Substitutions in an antibody Fv modelled against a PrcB family protein

The target was the protease complex subunit PrcB family protein from Thermoanaerobacterium, possibly a single domain of it: MNNEEVIHMMLKKATTLPQNVQDVLNKMLDHQDYSLVSSNGLYYIIATRGEMRTSGYSINIDDAKIIKDSDDTTLEVNVSYVNPARDSYVSQVLTYPHDVKSFTYDGKITKVIINTKVGRNITKVNYIKM

The starting Fv, numbered sequentially along each chain, was: VH: EVQLEQSGAELMKPGASVKISCKATGYNVANYRMEWIKQRPGHSLEWIGEINPGAELTYYNEKVKGKVTFTADASSNTAYMQLSSLTSEDSAVYYCARFGRKGDYWGQGTTLTVSS VL: DIELTQSPATLSVTPGDSVSLSCRASQSVKKYLHWYQQKSHESPRLLIKYATKSASGIPSRFSGSGSGTDFTLSINSVETEDFGVYFCQQRYIIPSTFGGGTKLDIK

Predicted complex (target, then binder):
Amino acid sequence: MNNEEVIHMMLKKATTLPQNVQDVLNKMLDHQDYSLVSSNGLYYIIATRGEMRTSGYSINIDDAKIIKDSDDTTLEVNVSYVNPARDSYVSQVLTYPHDVKSFTYDGKITKVIINTKVGRNITKVNYIKM
Amino acid sequence: EVQLEQSGAELMKPGASVKISCKATGYNVANYRMEWIKQRPGHSLEWIGEINPGAELTYYNEKVKGKVTFTADASSNTAYMQLSSLTSEDSAVYYCARFGRKGDYWGQGTTLTVSS
Amino acid sequence: DIELTQSPATLSVTPGDSVSLSCRASQSVKKYLHWYQQKSHESPRLLIKYATKSASGIPSRFSGSGSGTDFTLSINSVETEDFGVYFCQQRYIIPSTFGGGTKLDIK
């Protein structure tokens, strides 16, 4: 019997970051990664694409949900990547595409699953934060 | 600790092809851009190009377009540079490098000698 | 392509001297200019990143300044182990480019 509780999280764009969250983001900017950081009663989802040679690349944390079952409290996150069109004009500058979203949850998250999408293609990546 | 270990010296004849490897330890090669640099004896360093495996991007210096191919293999955590149609102008030391905001990691270099 | 012009080509100094090495870019590279030391038969060693920031483990006698098009590597009180060739590199625009180098000879 699959008796799961699902809670859809209200994600807020995090434009002013606590220092511990900012420190984690700064360490991630040079590579593709995901992280979940708690601070002051909030959870922060951090997603980075690494160092890119041009503008036109972006990443967005689209939505997240908590799936609670007898074994785990899982945060499942959907993330979208945008690449520049093949022949588009872009600025020739180094960029560090990233996104940070916050949400409230009064519980311990034991597992994180990241689903990524580039255009219409969906790639699932399991990420266990412990 | 991040390390880049390159394949050994190569002695090749003109017209042949060679594949130089750069094995990474301490990080996933798929997550970072890898760059390739050439240095001929008595010359400065020359950027050959780069591969960003996670973004599926490659960039080649126009001077080497059609001669060089970059690949990366996630299962072996190794980046590769293949040079084709070798000439004496390809005789050089070749470096792989990972550049970043926190610092650089360089391979030890691979000496390629092209001689008839 | 962004051309980096290094001067002087060769510099001979006595240990204890202080020196400045120049790198001039043909167009702005903002702060994306890095300095390397290369000794014979070795990989380049990063000295200064982003024009002014010391790399990990680099002696404090090495410092960098400048932005845009004019950059300087300073070595305060040169030591005998500082001989070698010094390169600047821009990583702002592809193709990434290197200067021609300054050879530092220690008398």
């Amino acid at each position: 019997m699959n008796n799961e509780e699902v809670i859809h999280m209200m994600l807020k764009k995090a434009t002013t970051l606590p220092q511990n969250v900012q420190d984690v983001l700064n360490k991630m900017l040079d590579h593709q990664d995901y992280s979940l950081v708690s601070s002051n009663g909030l959870y922060y989802i951090i997603a980075t694409r690494g160092e890119m040679r041009t503008s036109g690349y972006s990443i967005n944390i689209d939505d997240a949900k908590i799936i609670k079952d007898s074994d785990d409290t899982t945060l499942e996150v959907n993330v979208s990547y945008v690449n520049p069109a093949r022949d588009s004009y872009v600025s020739q500058v180094l960029t560090y595409p990233h996104d940070v979203k916050s949400f409230t949850y009064d519980g311990k998250i034991t597992k994180v699953i990241i689903n990524t999408k580039v255009g219409r293609n969906i790639t699932k990546v399991n990420y266990i934060k412990m | 600790e991040v390390q880049l270990e390159q394949s050994g010296a190569e002695l090749m004849k003109p017209g042949a092809s060679v594949k130089i490897s750069c094995k990474a330890t301490g990080y996933n090669v798929a997550n970072y851009r890898m760059e390739w640099i050439k240095q001929r004896p008595g010359h400065s360093l020359e950027w050959i190009g780069e591969i960003n495996p996670g973004a599926e991007l490659t960039y080649y210096n126009e001077k080497v377009k059609g001669k060089v191919t970059f690949t990366a293999d996630a299962s072996s955590n190794t980046a590769y540079m293949q040079l084709s149609s070798l000439t004496s102008e390809d005789s050089a030391v070749y470096y792989c490098a990972r550049f970043g905001r926190k610092g650089d990691y360089w391979g030890q270099g691979t000496t390629l000698t092209v001689s008839s | 392509d962004i051309e980096l012009t290094q001067s002087p080509a060769t510099l001979s100094v006595t240990p204890g001297d202080s020196v400045s090495l120049s790198c001039r870019a043909s167009q702005s590279v903002k702060k994306y200019l890095h300095w390397y030391q290369q000794k014979s038969h070795e990989s380049p060693r990063l000295l200064i990143k982003y024009a002014t920031k010391s790399a990990s483990g680099i002696p404090s006698r090495f410092s960098g300044s400048g932005s845009g098009t004019d950059f300087t590597l300073s070595i305060n009180s040169v030591e005998t182990e500082d001989f070698g060739v010094y390169f600047c590199q821009q990583r702002y625009i592809i193709p990434s480019t290197f200067g021609g180098g300054t050879k530092l000879d220690i008398k």

Every structure and every statement about binding here came from computation rather than experiment.

The first mutant, H:N52T/L:R91Y, was disfavored by the calculation. (H: and L: mark the antibody's heavy and light chains; target residues have no prefix.) It exchanged an amide for a branched hydroxyl side chain in CDR-H2, and a positive charge for an aromatic ring in CDR-L3. Neither the starting Fv nor the mutant could be placed reliably on the target, so no contact could explain the result. The starting design remained the parent sequence.

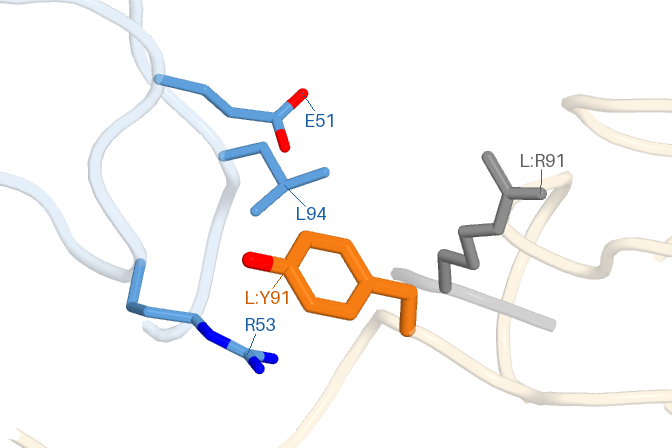
L:R91Y with target E51, R53 and L94, with the old side chain in gray, the new one in orange and target residues in blue. These views use one predicted model apiece and draw its polar contacts as dashes; the discussion ignores those that don't recur across predictions.

With H:E50G/H:G100D, the modelled interaction got weaker. An acid gave way to glycine in CDR-H2, and the reverse happened in CDR-H3. Such exchanges alter backbone freedom as well as charge, but the binding geometry stayed uncertain and neither substitution could be singled out. Both were dropped.

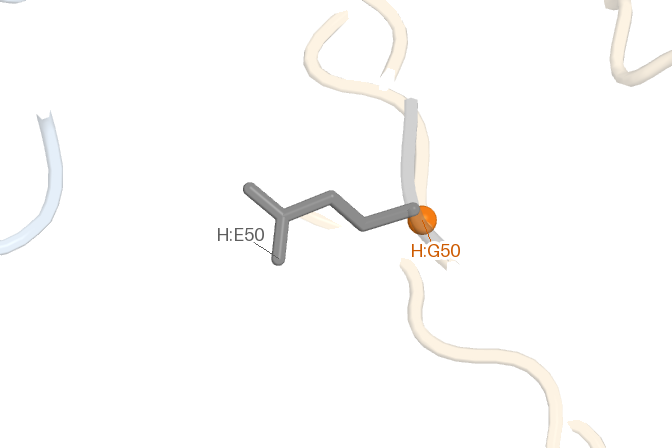
H:E50G, with the old binder laid onto the new pose and no target residue close enough to draw.

L:I94V was predicted to be damaging. Valine kept this CDR-L3 position branched and hydrophobic while removing just one carbon. With no dependable model of either complex, the cost could not be traced to a contact, and isoleucine stayed.

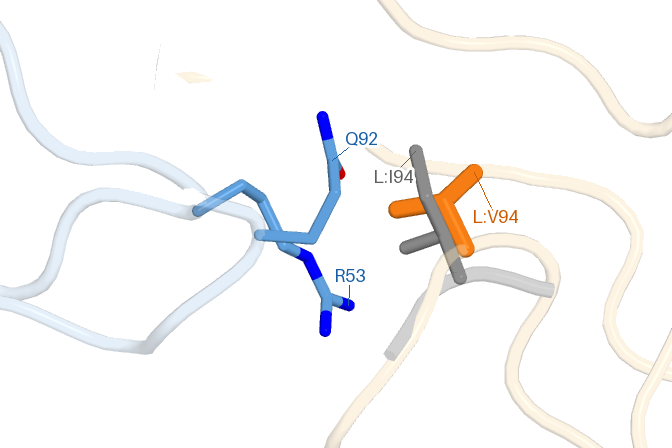
L:I94V with target R53 and Q92.

At the same position, L:I94Q was expected to reduce affinity. Glutamine offered more reach and a polar tip capable of hydrogen bonding, yet the Fv still found no well-defined placement. The parent sequence was unchanged.

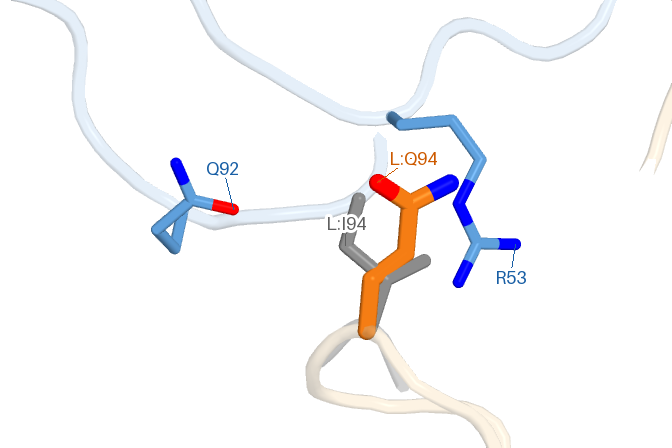
L:I94Q with target R53 and Q92.

The calculation disfavored H:E50I/H:R101Y. This mutant replaced an acid in CDR-H2 and a base in CDR-H3 with uncharged, more hydrophobic residues. Such side chains help when they find a complementary surface, but the model was too uncertain to show one, and the pair was discarded.

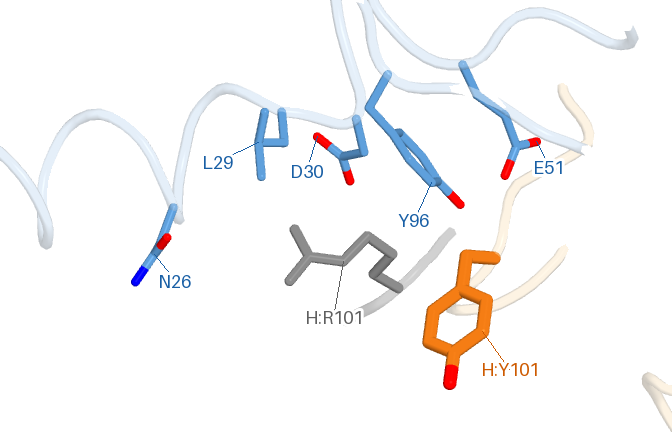
H:R101Y with target N26, L29, D30, E51 and Y96.

H:K102N made the modelled interaction much stronger. The Fv now adopted a credible position on the target, with the new CDR-H3 asparagine lightly brushing K27, in a target helix, and D30, in a loop. Such faint contact hardly accounted for so large a gain. One possible reading is that the long, positive lysine had been a poor neighbor for target K27, whereas a short, neutral amide could sit there comfortably. This mutant became the parent sequence.

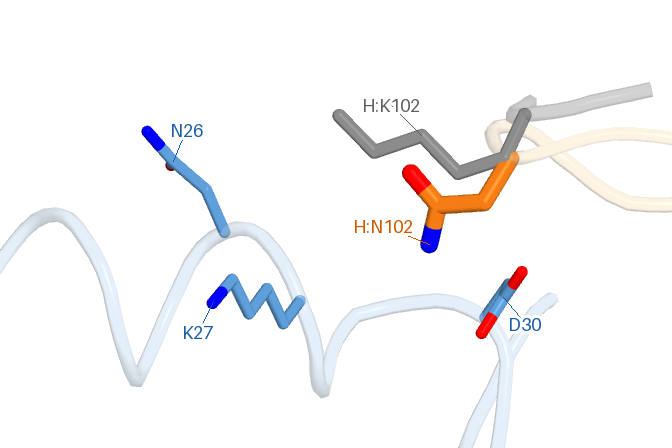
H:K102N with target N26, K27 and D30.

H:N52F/L:I93K was predicted to be advantageous. In CDR-H2, H:N52 had only grazed target E51 and M52, whereas phenylalanine lay against G50 and M52. Glycine leaves backbone exposed and methionine offers a pliable nonpolar surface, so both plausibly suit a flat ring. In CDR-L3, L:I93 had made no consistent contact, but lysine formed a hydrogen bond to the backbone of target Q92. Either change could have supplied the gain, and both were carried forward.

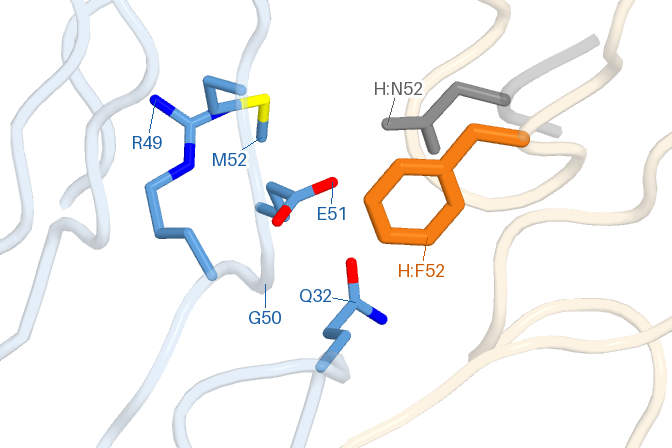
H:N52F with target Q32, R49, G50, E51 and M52.

H:F52W/L:I94T was expected to reduce affinity sharply. In the parent sequence, H:F52 rested on target G50 and M52, and L:I94 on R53. The mutant no longer had a reliable placement. Tryptophan may have been too bulky, or threonine too small and polar to cover the hydrocarbon stem of the arginine, but the paired change could not separate these ideas. Neither was kept.

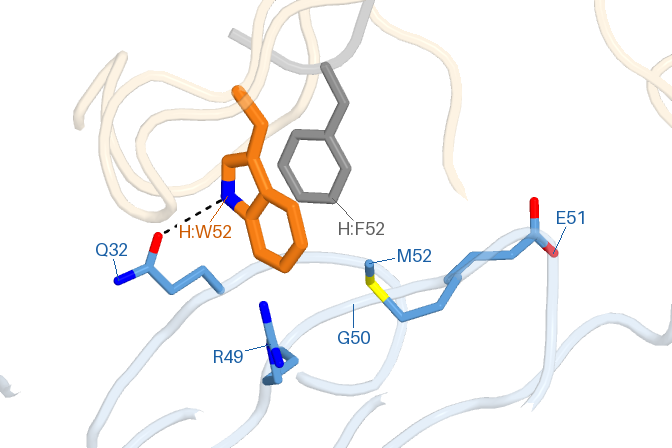
H:F52W with target Q32, R49, G50, E51 and M52.

The modelled interaction became much weaker with H:E50A. The CDR-H2 glutamate had formed a salt bridge with target R53, which alanine could not replace, and the complex lost its defined geometry. Because this was a single substitution, it pointed directly to H:E50, most likely as the charge partner anchoring that arginine. Glutamate was retained.

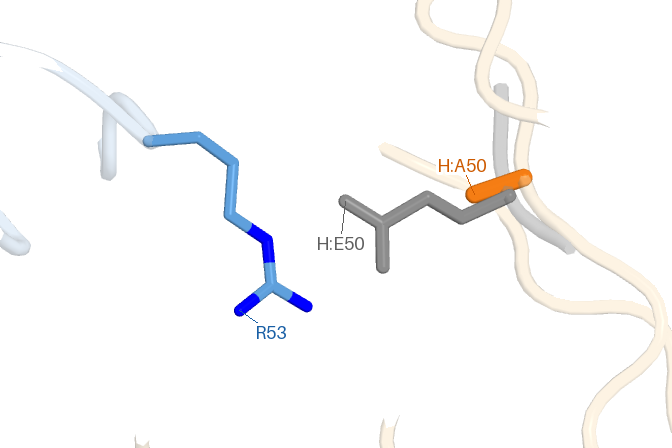
H:E50A with target R53, the mutant laid onto the earlier design's pose.

L:K53E was favored by the calculation. Neither lysine nor glutamate at this CDR-L2 position made lasting contact with the target, and elsewhere H:R101 lost its packing against target D30. The contacts therefore did not explain the improvement. Reversing a charge can act through longer-range electrostatics or loop conformation, though neither was demonstrated here. The substitution joined the parent sequence.

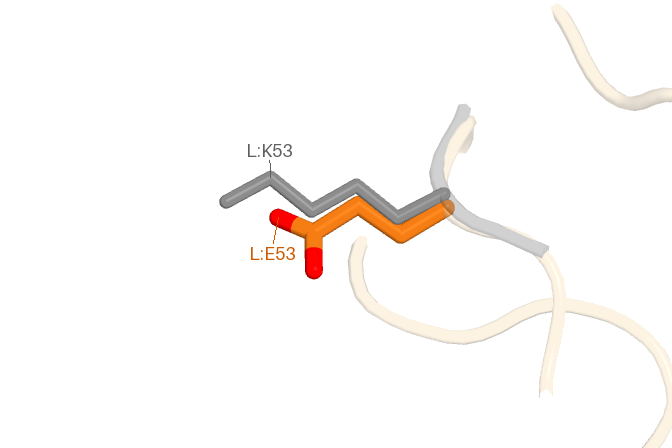
L:K53E, with no target residue close enough to draw.

L:I94Q, now made in this newer parent sequence, was predicted to be severely damaging. Glutamine still lay against target R53, as isoleucine had, but the surroundings shifted. H:Y59 lost its packing with R53, the backbone of L:R91 lost its hydrogen bond to R53, and H:F52 left M52. New contacts of H:R33 with R53 and H:F52 with Q32 evidently did not compensate. Isoleucine may have held the arginine where its other partners could reach it, which would also fit the poor showing of valine and threonine, though those cases were less clear. It stayed in place.

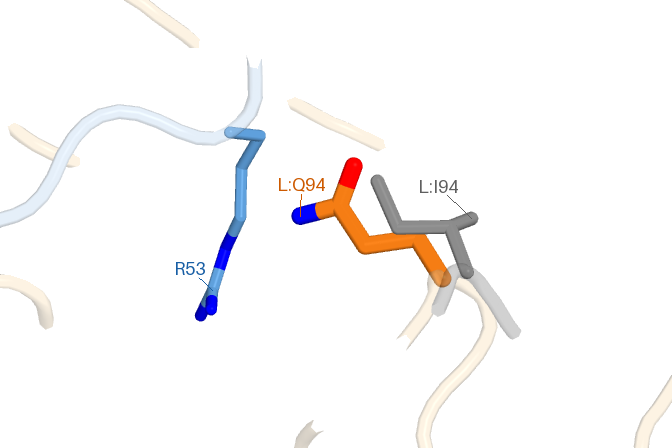
L:I94Q with target R53.

For H:N102F/L:Y32L, the modelled interaction was weaker. By this stage, H:N102 lay against target K27 and hydrogen-bonded to its backbone. Phenylalanine touched N26 and K27 but had no side-chain group to make that bond. In CDR-L1, leucine preserved the tyrosine's contact with target L94.

Elsewhere, H:E35 gained a salt bridge with R53, H:R33 gained packing with E51, and H:R101 regained it with D30. However, the hydrogen bonds from the L:R91 backbone to R53 and from L:K93 to the Q92 backbone disappeared. The lost hydrogen bonds may have outweighed the additions, although neither substitution was tested alone. The pair was not adopted.

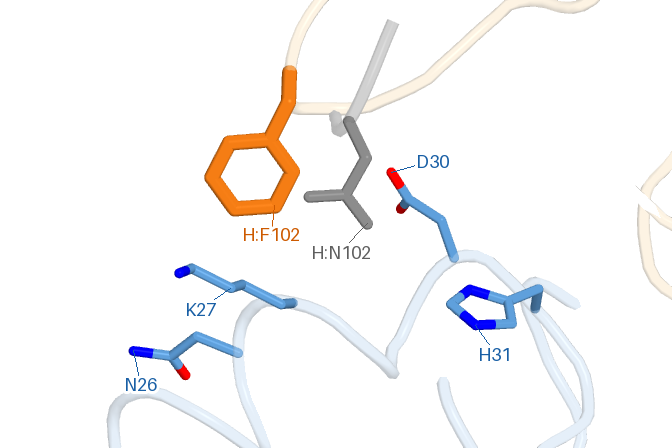
H:N102F with target N26, K27, D30 and H31.

H:Y32W was predicted to be tolerated, with essentially no change. The CDR-H1 tyrosine had both hydrogen-bonded to target H31 and rested against it. Tryptophan gave up the bond but spread its larger ring across D30 and H31. Meanwhile, H:R33 gained packing with E51 and H:F52 lost contact with G50. These trades seemed to cancel, and the parent sequence kept its tyrosine.

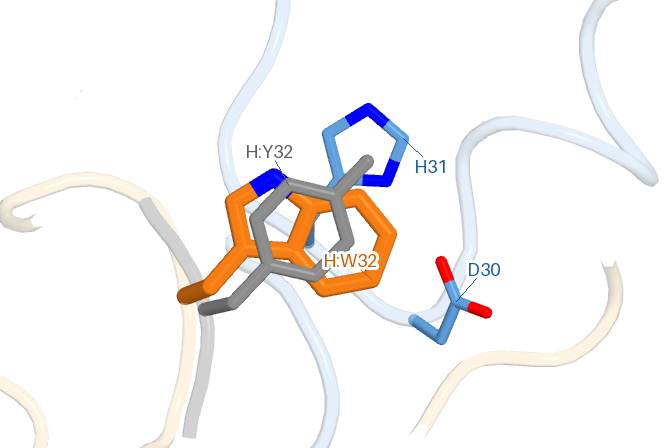
H:Y32W with target D30 and H31.

The calculation strongly disfavored H:E50L. Leucine is much closer to glutamate in size than alanine is, yet it too removed the salt bridge with target R53 and left the Fv without a trustworthy placement. This suggested that the position needed the negative charge, and that bulk alone would not do. It was also consistent with the earlier paired mutants carrying glycine or isoleucine there. H:E50 stayed.

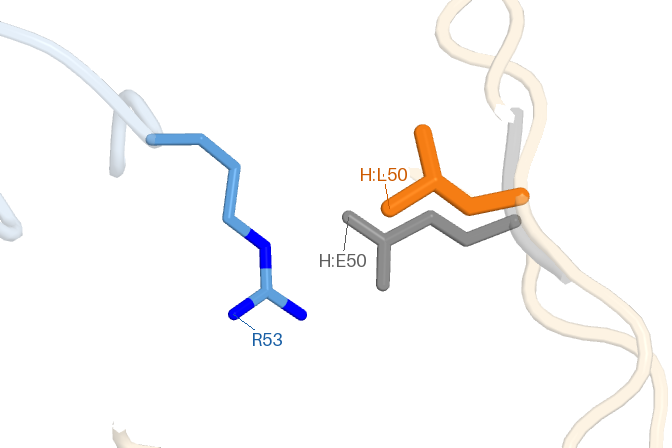
H:E50L with target R53, the mutant laid onto the earlier design's pose.

The best design overall carried H:N52F/H:K102N/L:K53E/L:I93K. It had a confidently modelled interface and was expected to bind far more strongly than the starting Fv: VH: EVQLEQSGAELMKPGASVKISCKATGYNVANYRMEWIKQRPGHSLEWIGEIFPGAELTYYNEKVKGKVTFTADASSNTAYMQLSSLTSEDSAVYYCARFGRNGDYWGQGTTLTVSS VL: DIELTQSPATLSVTPGDSVSLSCRASQSVKKYLHWYQQKSHESPRLLIKYATESASGIPSRFSGSGSGTDFTLSINSVETEDFGVYFCQQRYKIPSTFGGGTKLDIK

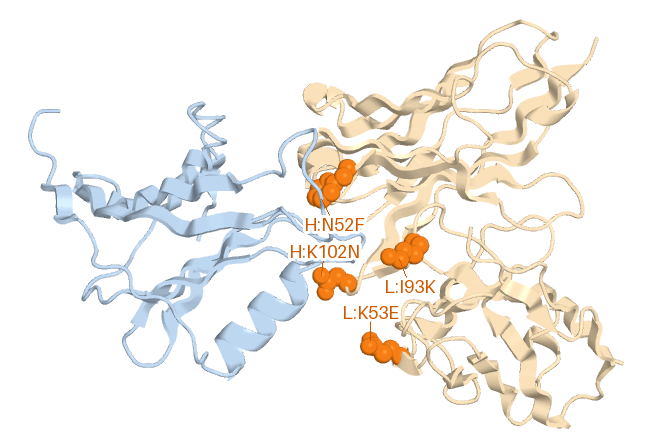
The whole final complex, with the target in pale blue, the binder in pale orange and side chains that differ from the start as orange spheres.

For this target, the predictions favored a binder organized around the loop residue R53. That meant an acid at H:50 for the salt bridge, isoleucine at L:94 and tyrosine at H:59 for packing, and the L:R91 backbone for a hydrogen bond. Beside this cluster, H:F52 covered target G50 and M52, H:L57 met Y57, and H:R33 bonded to the E51 backbone, despite sitting near the like charge of R53.

Along target K27 to Q32, the calculations preferred a small, neutral amide at H:102 and accepted either tyrosine or tryptophan at H:32, with the backbones of H:R101 and H:N31 bonding to D30 and Q32. On the light chain, the favored design had L:K93 reaching the Q92 backbone, L:Y32 against target L94, and an acid at L:53 whose benefit remained unexplained. The clearest things to avoid, according to the predictions, were removing the charge at H:50, putting a polar residue at L:94 and keeping lysine at H:102. Tryptophan at H:52 and phenylalanine at H:102 also looked unpromising, though each was seen only alongside another substitution.